The surface covered by the binder lay across a helix, the exposed edge of a β-sheet and the C-terminal stretch of the target, a JAB domain-containing protein from Solimonas. It mixed hydrophobic side chains with charged ones and offered backbone groups for strand pairing. All structures and binding effects described here were computed, not measured.

Target sequence: MVTETALILPRRLALRILAAAQNAAPGRTAGVVGSDSDGPVAFMQLRNGAQQTETQLVHSSGDIQAARFALDGRGLGLWAYVVSHPAGPAEPKAEDFRLSPYPDAVHLVISLSTKGVLEMRAWQRIGAEPRERVLKIRD

Starting binder, an 80-residue minibinder: MDKNKEEILEVLKELGIDPGEVKFPEEIDENSIRIIIFLPFKPKKLSDEEKRKLQKKIIEIGKRNPGKEVSILILYSDDQ

Structure prediction before any mutation:
């Protein structure tokens, strides 16, 4: 078995991400995590310009460009794309990667299918297959 | 010795989770009770049914803490 390096996420960011997902439910939330040389430092929520159901998540090209500009303007790289599943598991669906503006990035997937019991798992596509990454929370 | 954490550990033990492998990172929010749980990455993730058993405990905790939002945040790690 190959040991993979854990992804380290500050507790402050993990809590902001989970709060955003809770606040958007039953709607989906999405966003980006930006990093500097020391690791992830910022979470920026993306607007869902055409969200009609819990299963749809649509970003305009303008919203994607604004997020890239904000990251670039702060000197931040893309660390992860965040997506919630209000009614599904903390596992990516094929459409999550197909619709993702950042299909090769780490995807933090949040499940809220059991109210009050939130689950966040990290995934990254290796080849065609998403692989779960180990996630640790640091203060 | 948090009573809420002790009760959650009892539920996790009934689900086959070794309570010695569970970590509760410090939480800081006066208007909510958010319990962050690190579970072992192996051998399994909690099923929907197992998460519902935790939800039942959260409801009990909420009844004792009116005015507060109660939730559990689950993360999996092999390096506990």
């Amino acid at each position: 078995m190959v040991t993979e390096t854990a992804l380290i996420l500050p507790r402050r960011l993990a809590l902001r991400i989970l709060a955003a997902a809770q606040n958007a439910a039953p709607g989906r939330t999405a966003g980006v995590v930006g990093s500097d040389s020391d690791g992830p430092v910022a979470f920026m929520q993306l607007r869902n310009g055409a969200q009609q159901t819990e299963t749809q998540l649509v970003h305009s090209s303008g919203d994607i460009q604004a997020a890239r500009f904000a990251l670039d303007g702060r000197g931040l790289g893309l660390w992860a794309y965040v997506v919630s599943h209000p009614a599904g598991p903390a596992e990516p669906k094929a459409e999550d990667f197909r619709l993702s503006p950042y299909p090769d990035a780490v995807h933090l997937v949040i499940s809220l299918s059991t109210k009050g019991v939130l689950e966040m798992r990290a995934w990254q596509r290796i080849g065609a297959e998403p692989r779960e990454r180990v996630l640790k929370i640091r203060d | 010795m948090d009573k809420n954490k002790e009760e959650i550990l009892e539920v996790l033990k009934e689900l086959g989770i070794d309570p010695g492998e569970v970590k509760f990172p410090e939480e800081i929010d006066e208007n909510s009770i958010r319990i962050i749980i690190f579970l072992p990455f192996k051998p399994k993730k909690l099923s929907d049914e197992e998460k519902r058993k935790l939800q039942k405990k959260i409801i009990e905790i909420g009844k004792r803490n009116p005015g507060k939002e109660v939730s559990i945040l689950i993360l999996y790690s092999d390096d506990q």

Each mutant was made from the best design so far, called the reference, and compared with it. The starting binder was the first reference.

## Mutant 1: Q55Y and L75K

In the Q55Y/L75K mutant, predicted recognition of the target was far poorer than in the reference, and no reliable complex emerged. Q55, in the binder's second helix, had touched target T114 and hydrogen-bonded to the backbone of K115. L75, in its third strand, had rested against target M120 and I137. A charge in that hydrophobic patch was plausibly costly, but the two mutations could not be judged separately.

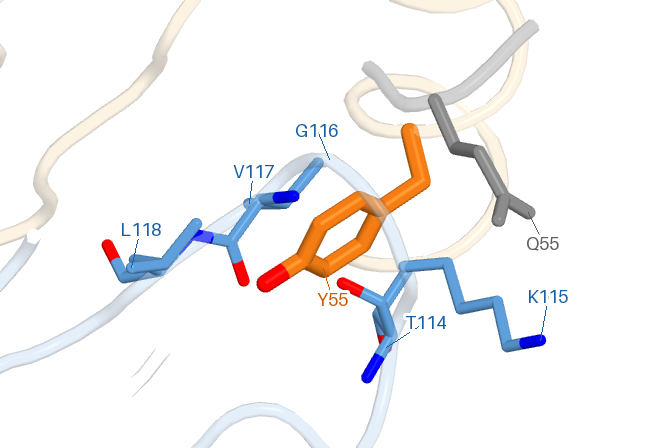
Q55Y laid onto the earlier design's pose near target T114 and K115, with the old side chain gray, the new one orange and target residues blue. These views use one predicted model apiece and draw its polar contacts as dashes; the discussion ignores those that don't recur across predictions.

## Mutant 2: S71T

With S71T, the complex was predicted to be more stable. Both serine and threonine, in the binder's third strand, lay against target G116, so the contacts did not explain the gain. Threonine's β-branched side chain favors strand geometry and may have steadied this segment. S71T was carried forward.

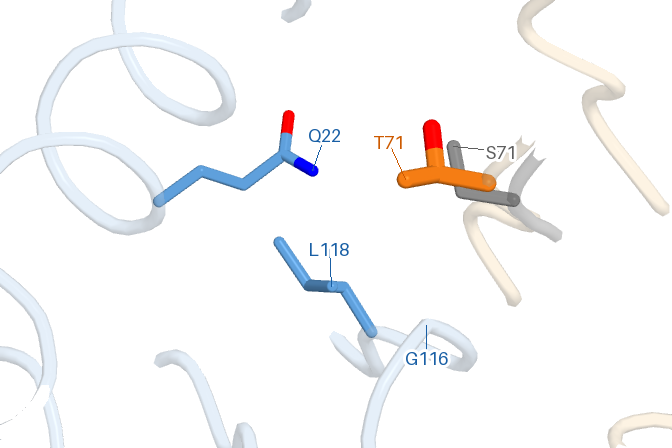
S71T beside target Q22, G116 and L118.

## Mutant 3: I72T

The modelled interface of I72T was far worse than that of the reference. This third-strand position kept its backbone hydrogen bonds to target G116 and L118, but threonine lost isoleucine's contact with V117. Elsewhere, binder F41 left target R133. Strand pairing alone seemed insufficient without a hydrophobic side chain to support it.

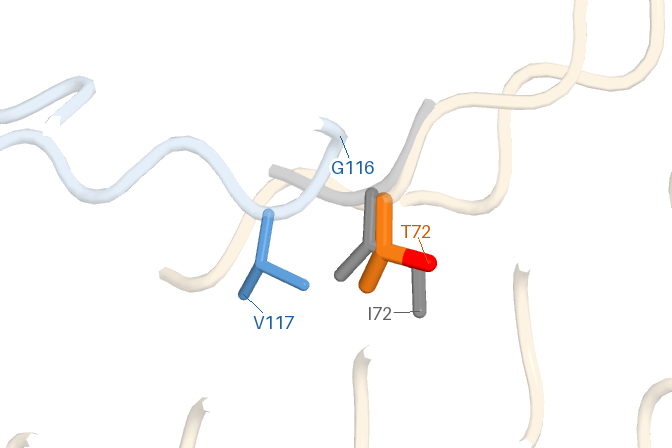
I72T beside target G116 and V117.

## Mutant 4: L73Y

Against the reference, L73Y was predicted to make a better binder. Leucine had reached from the third strand to target L18 and L118. Tyrosine kept both, extended to L15 and Q22 on the target helix, and hydrogen-bonded to Q22. A ring tipped with a hydroxyl appeared to suit this hydrophobic patch with a polar rim. Binder D78 also gained contact with target V134 and backbone pairing with L135. The mutant became the reference.

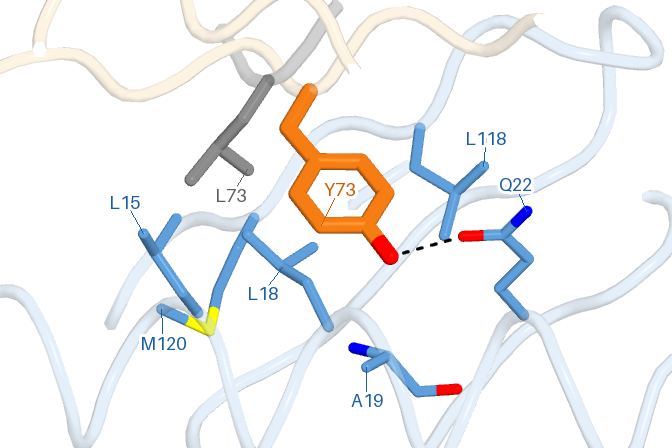
L73Y among target L15, L18, Q22 and L118.

## Mutant 5: F41K

Recognition of the target by F41K was predicted to be far poorer. From a binder loop, phenylalanine had lain across target E132, R133 and V134, whereas lysine found no lasting partner, even with a glutamate nearby. Binder D78 also lost its hold on target V134 and L135. The broad ring probably anchored this end of the interface as a flexible, charged chain could not.

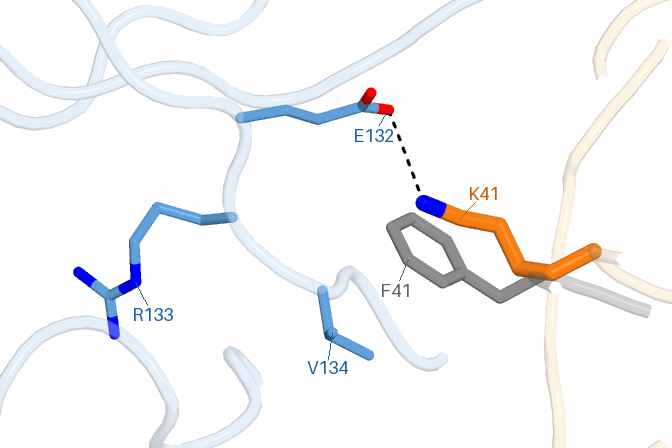
F41K near target E132, R133 and V134.

## Mutant 6: Y76S

Once the binder acquired Y76S, the computed complex was less stable. The third-strand tyrosine had packed against target E119 and R121 and hydrogen-bonded to E119. Serine instead touched target L135 and bonded to its backbone, while binder S77 lost its bond to the backbone of target I137. The small side chain apparently could not replace the ring's reach to E119 and R121.

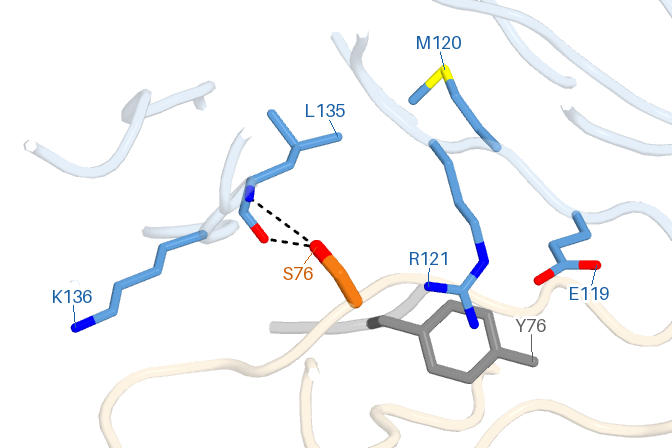
Y76S near target E119, R121 and L135.

## Mutant 7: K51L and E69M

For K51L with E69M, the predicted interface was far worse. K51, in the binder's second helix, had formed a salt bridge with target E119 and touched T114 and V117; leucine kept only T114. E69, in the third strand, had hydrogen-bonded to target Q22, which methionine merely grazed. Each mutation removed a polar interaction, and this mutant could not apportion the loss.

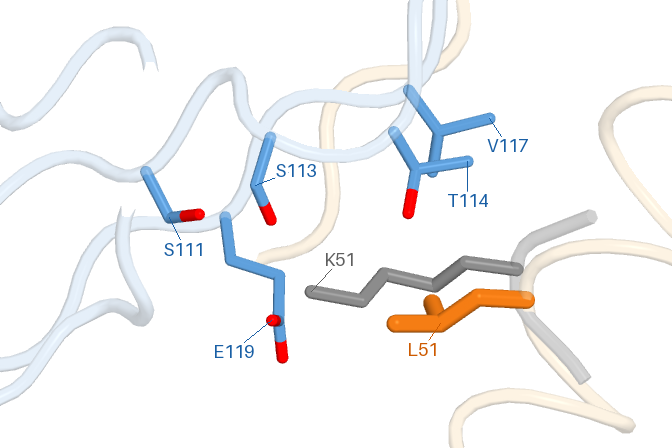
K51L near target T114, V117 and E119.

## Mutant 8: I74Y

I74Y was predicted to leave the binder far poorer than the reference. In the middle of the third strand, isoleucine had packed against target V117 and E119 while its backbone paired with L118 and M120. Tyrosine retained only the pairing with L118, and binder F41 lost its whole patch on the target. The ring was probably too bulky here and displaced the strand.

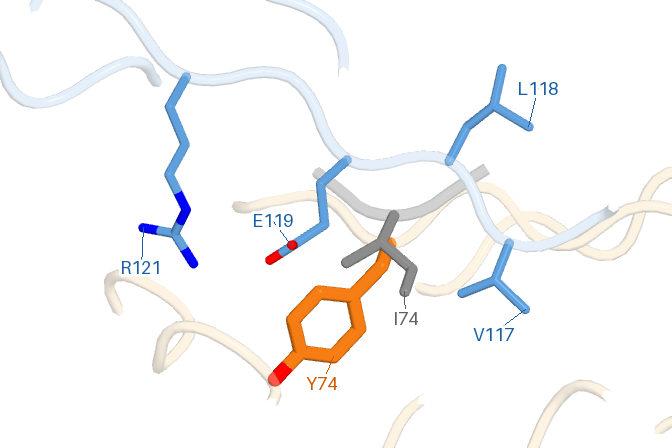
I74Y beside target V117, L118 and E119.

## Mutant 9: K51W

In the K51W mutant, computed recognition of the target was far weaker, and the binder had no dependable placement. Tryptophan could not reproduce the lysine's salt bridge to target E119, and its rigid ring may also have crowded T114 and V117.

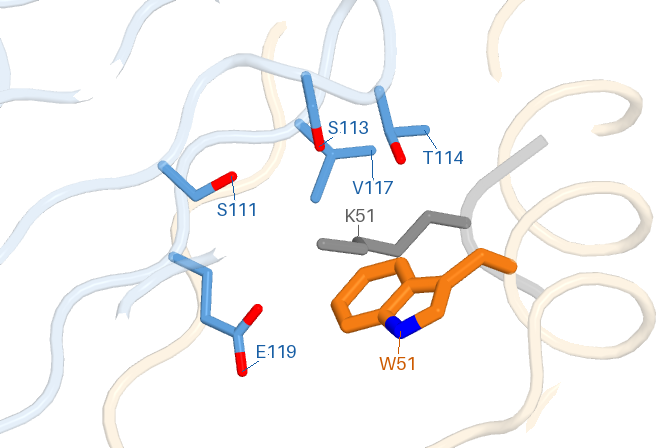
K51W near target T114, V117 and E119.

## Mutant 10: S77L

With S77L, the complex was expected to be less stable. At the end of the binder's third strand, serine had touched target I137 and hydrogen-bonded to its backbone. Leucine kept the touch but had no hydroxyl for the bond, suggesting that the polar link mattered more here than added hydrophobic surface.

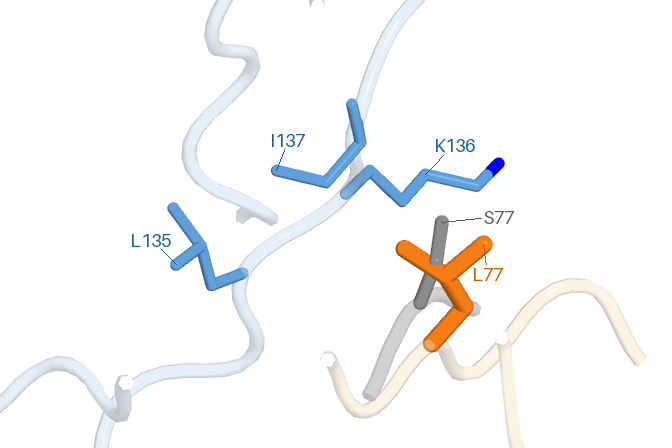
S77L beside target L135, K136 and I137.

## Mutant 11: Y76W

The interface predicted for Y76W was worse than that of the reference. Tryptophan still rested on target R121 but lost tyrosine's packing and hydrogen bond with E119. Binder K45 also lost its salt bridge to target E132, although binder D78 gained one to K136. Serine and tryptophan had now both given up E119, which suggested that tyrosine's fit to this residue mattered more than size alone.

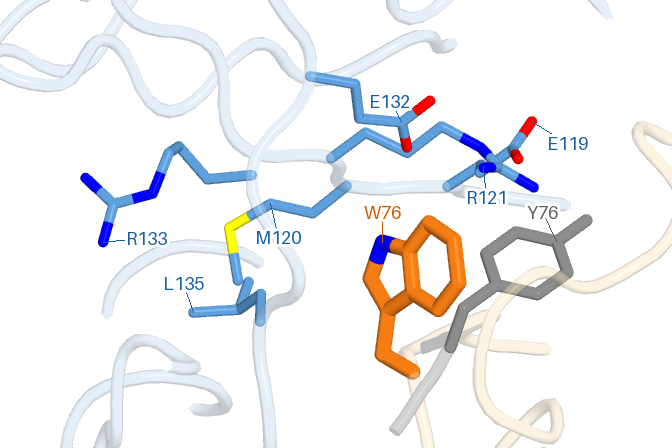
Y76W near target E119, R121 and E132.

## Mutant 12: K51V and Y76F

Together, K51V and Y76F were predicted to make a far poorer binder, for which no convincing complex was found. Valine lacked the lysine's charge and phenylalanine lacked the tyrosine's hydroxyl, so target E119 was deprived of both polar partners at once. The effect of the hydroxyl alone remained unknown.

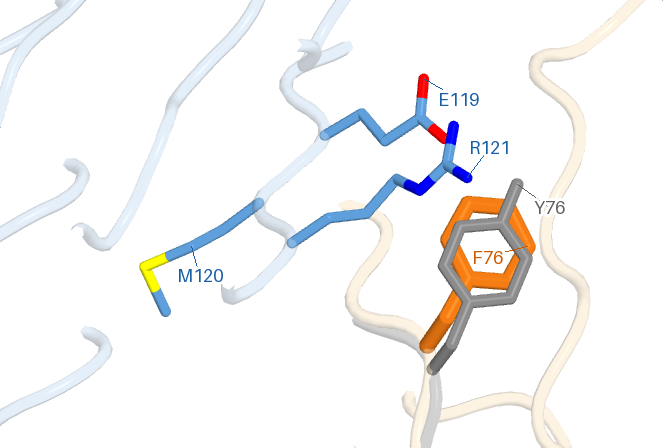
Y76F near target E119, M120 and R121.

## Mutant 13: K51E and Q55D

Predicted recognition by K51E with Q55D was far poorer, and the binder's position on the target was uncertain. Both mutations lay in the second helix. Glutamate would be expected to repel target E119, while aspartate was shorter than the glutamine that had reached the backbone of target K115. Either could have contributed.

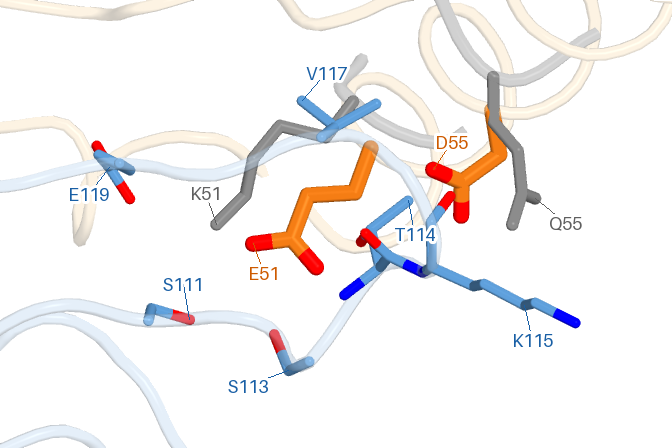
K51E and Q55D laid onto the earlier design's pose near target T114, K115 and E119.

## Mutant 14: K51L

With K51L alone, the modelled complex was less stable than that of the reference. Leucine again touched target T114 but lost V117 and the salt bridge to E119, and binder D78 left target V134 and L135. The decline was smaller than in mutant 7, implying that E69M had added to the damage there.

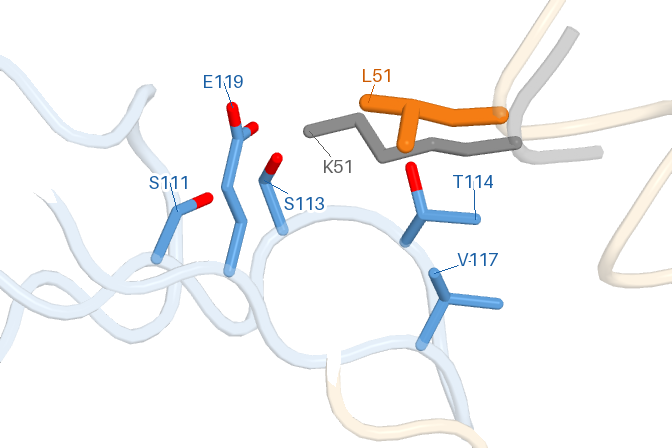
K51L beside target T114, V117 and E119.

## Mutant 15: K51V

The computed interface of K51V was far worse than that of the reference. Valine preserved the contacts with target T114 and V117 but not the salt bridge. Every replacement of binder K51 had removed the positive charge facing target E119, making that the likeliest common cause. The contacts did not explain why valine fared worse than leucine, though its lower helix propensity may have contributed.

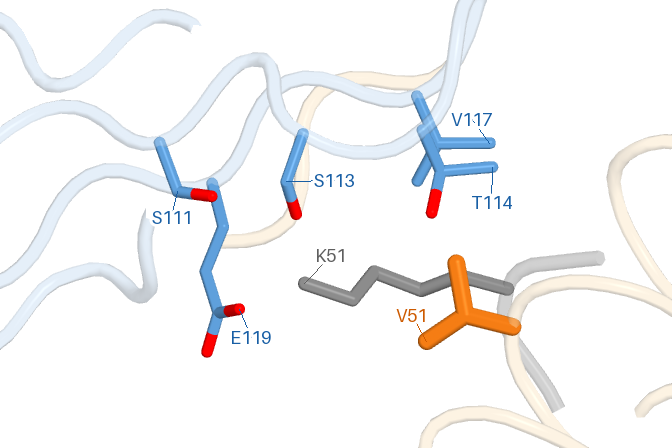
K51V beside target T114, V117 and E119.

## Mutant 16: K13R and D78E

Against the reference, K13R with D78E was predicted to make a better binder. Position 13, in the binder's first helix, made no persistent target contact with either side chain. In the C-terminal loop, E78 kept the aspartate's contact with target V134 and backbone pairing with L135, while binder Q80 took over the contact with target K136. These modest shifts did not clearly explain the gain, and neither mutation was tested alone. Both were carried forward.

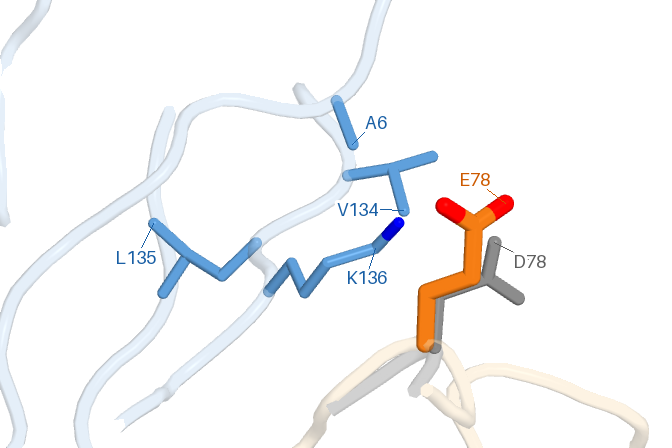
D78E beside target V134, L135 and K136.

## Mutant 17: L75F

In the L75F mutant, predicted recognition was about equal to that of the reference. Phenylalanine kept leucine's contacts with target L18 and M120 and added A14 and I137, but binder F38 left target R11 and binder T71 left target Q22. The hydrophobic patch seemed to accept a ring without rewarding it, and leucine was retained.

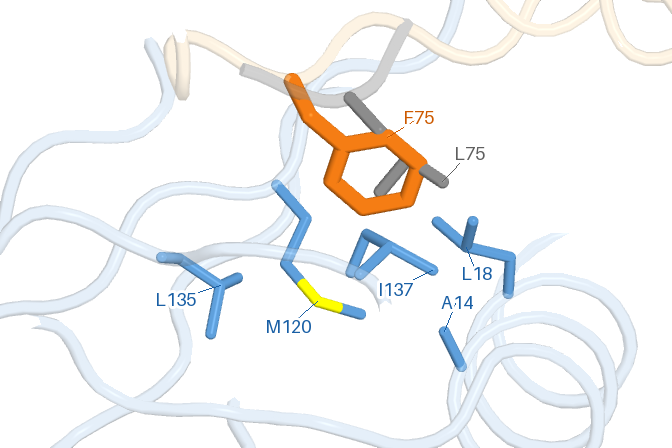
L75F among target A14, L18, M120 and I137.

## What the target wanted from a binder

The best design overall was mutant 16, which carried K13R, S71T, L73Y and D78E. It was predicted to bind far better than the starting binder, and its interface was modelled with confidence.

Final binder: MDKNKEEILEVLRELGIDPGEVKFPEEIDENSIRIIIFLPFKPKKLSDEEKRKLQKKIIEIGKRNPGKEVTIYILYSEDQ

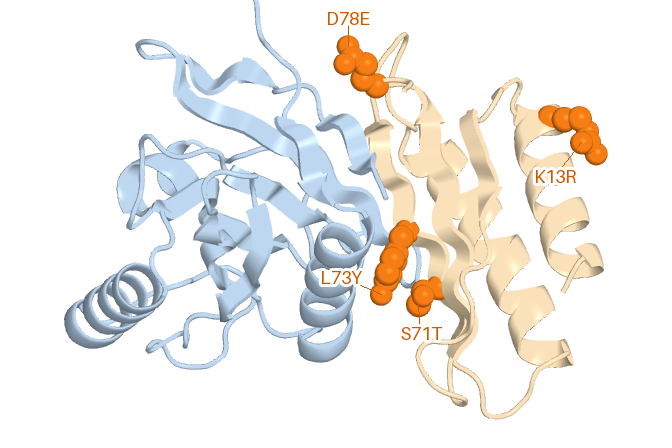
The final complex, with the target pale blue, the binder pale orange and the side chains that differ from the start shown as orange spheres.

The predictions favored a binder strand paired with the backbone of target G116, L118 and M120. Along that strand, they preferred threonine to serine at 71 and isoleucine at 72 and 74, both against target V117. Toward the target helix, they favored tyrosine at 73, covering L18 and L118 and bonding to Q22. Position 75 accepted either leucine or phenylalanine against target L18 and M120.

Around this core, the preferred binder residues were lysine at 51 opposite target E119, tyrosine at 76 over target E119 and R121, and phenylalanine at 41 on target E132 to V134. Serine at 77 supplied a hydrogen bond to the backbone of target I137. Glutamate at 78 and arginine at 13 were supported only as a pair.

The changes to avoid, by these predictions, were removing the positive charge at binder position 51, placing a polar residue at 72 or a bulky ring at 74, exchanging the ring at 41 for lysine, shrinking or enlarging the tyrosine at 76, and trading the hydroxyl at 77 for a hydrophobic side chain.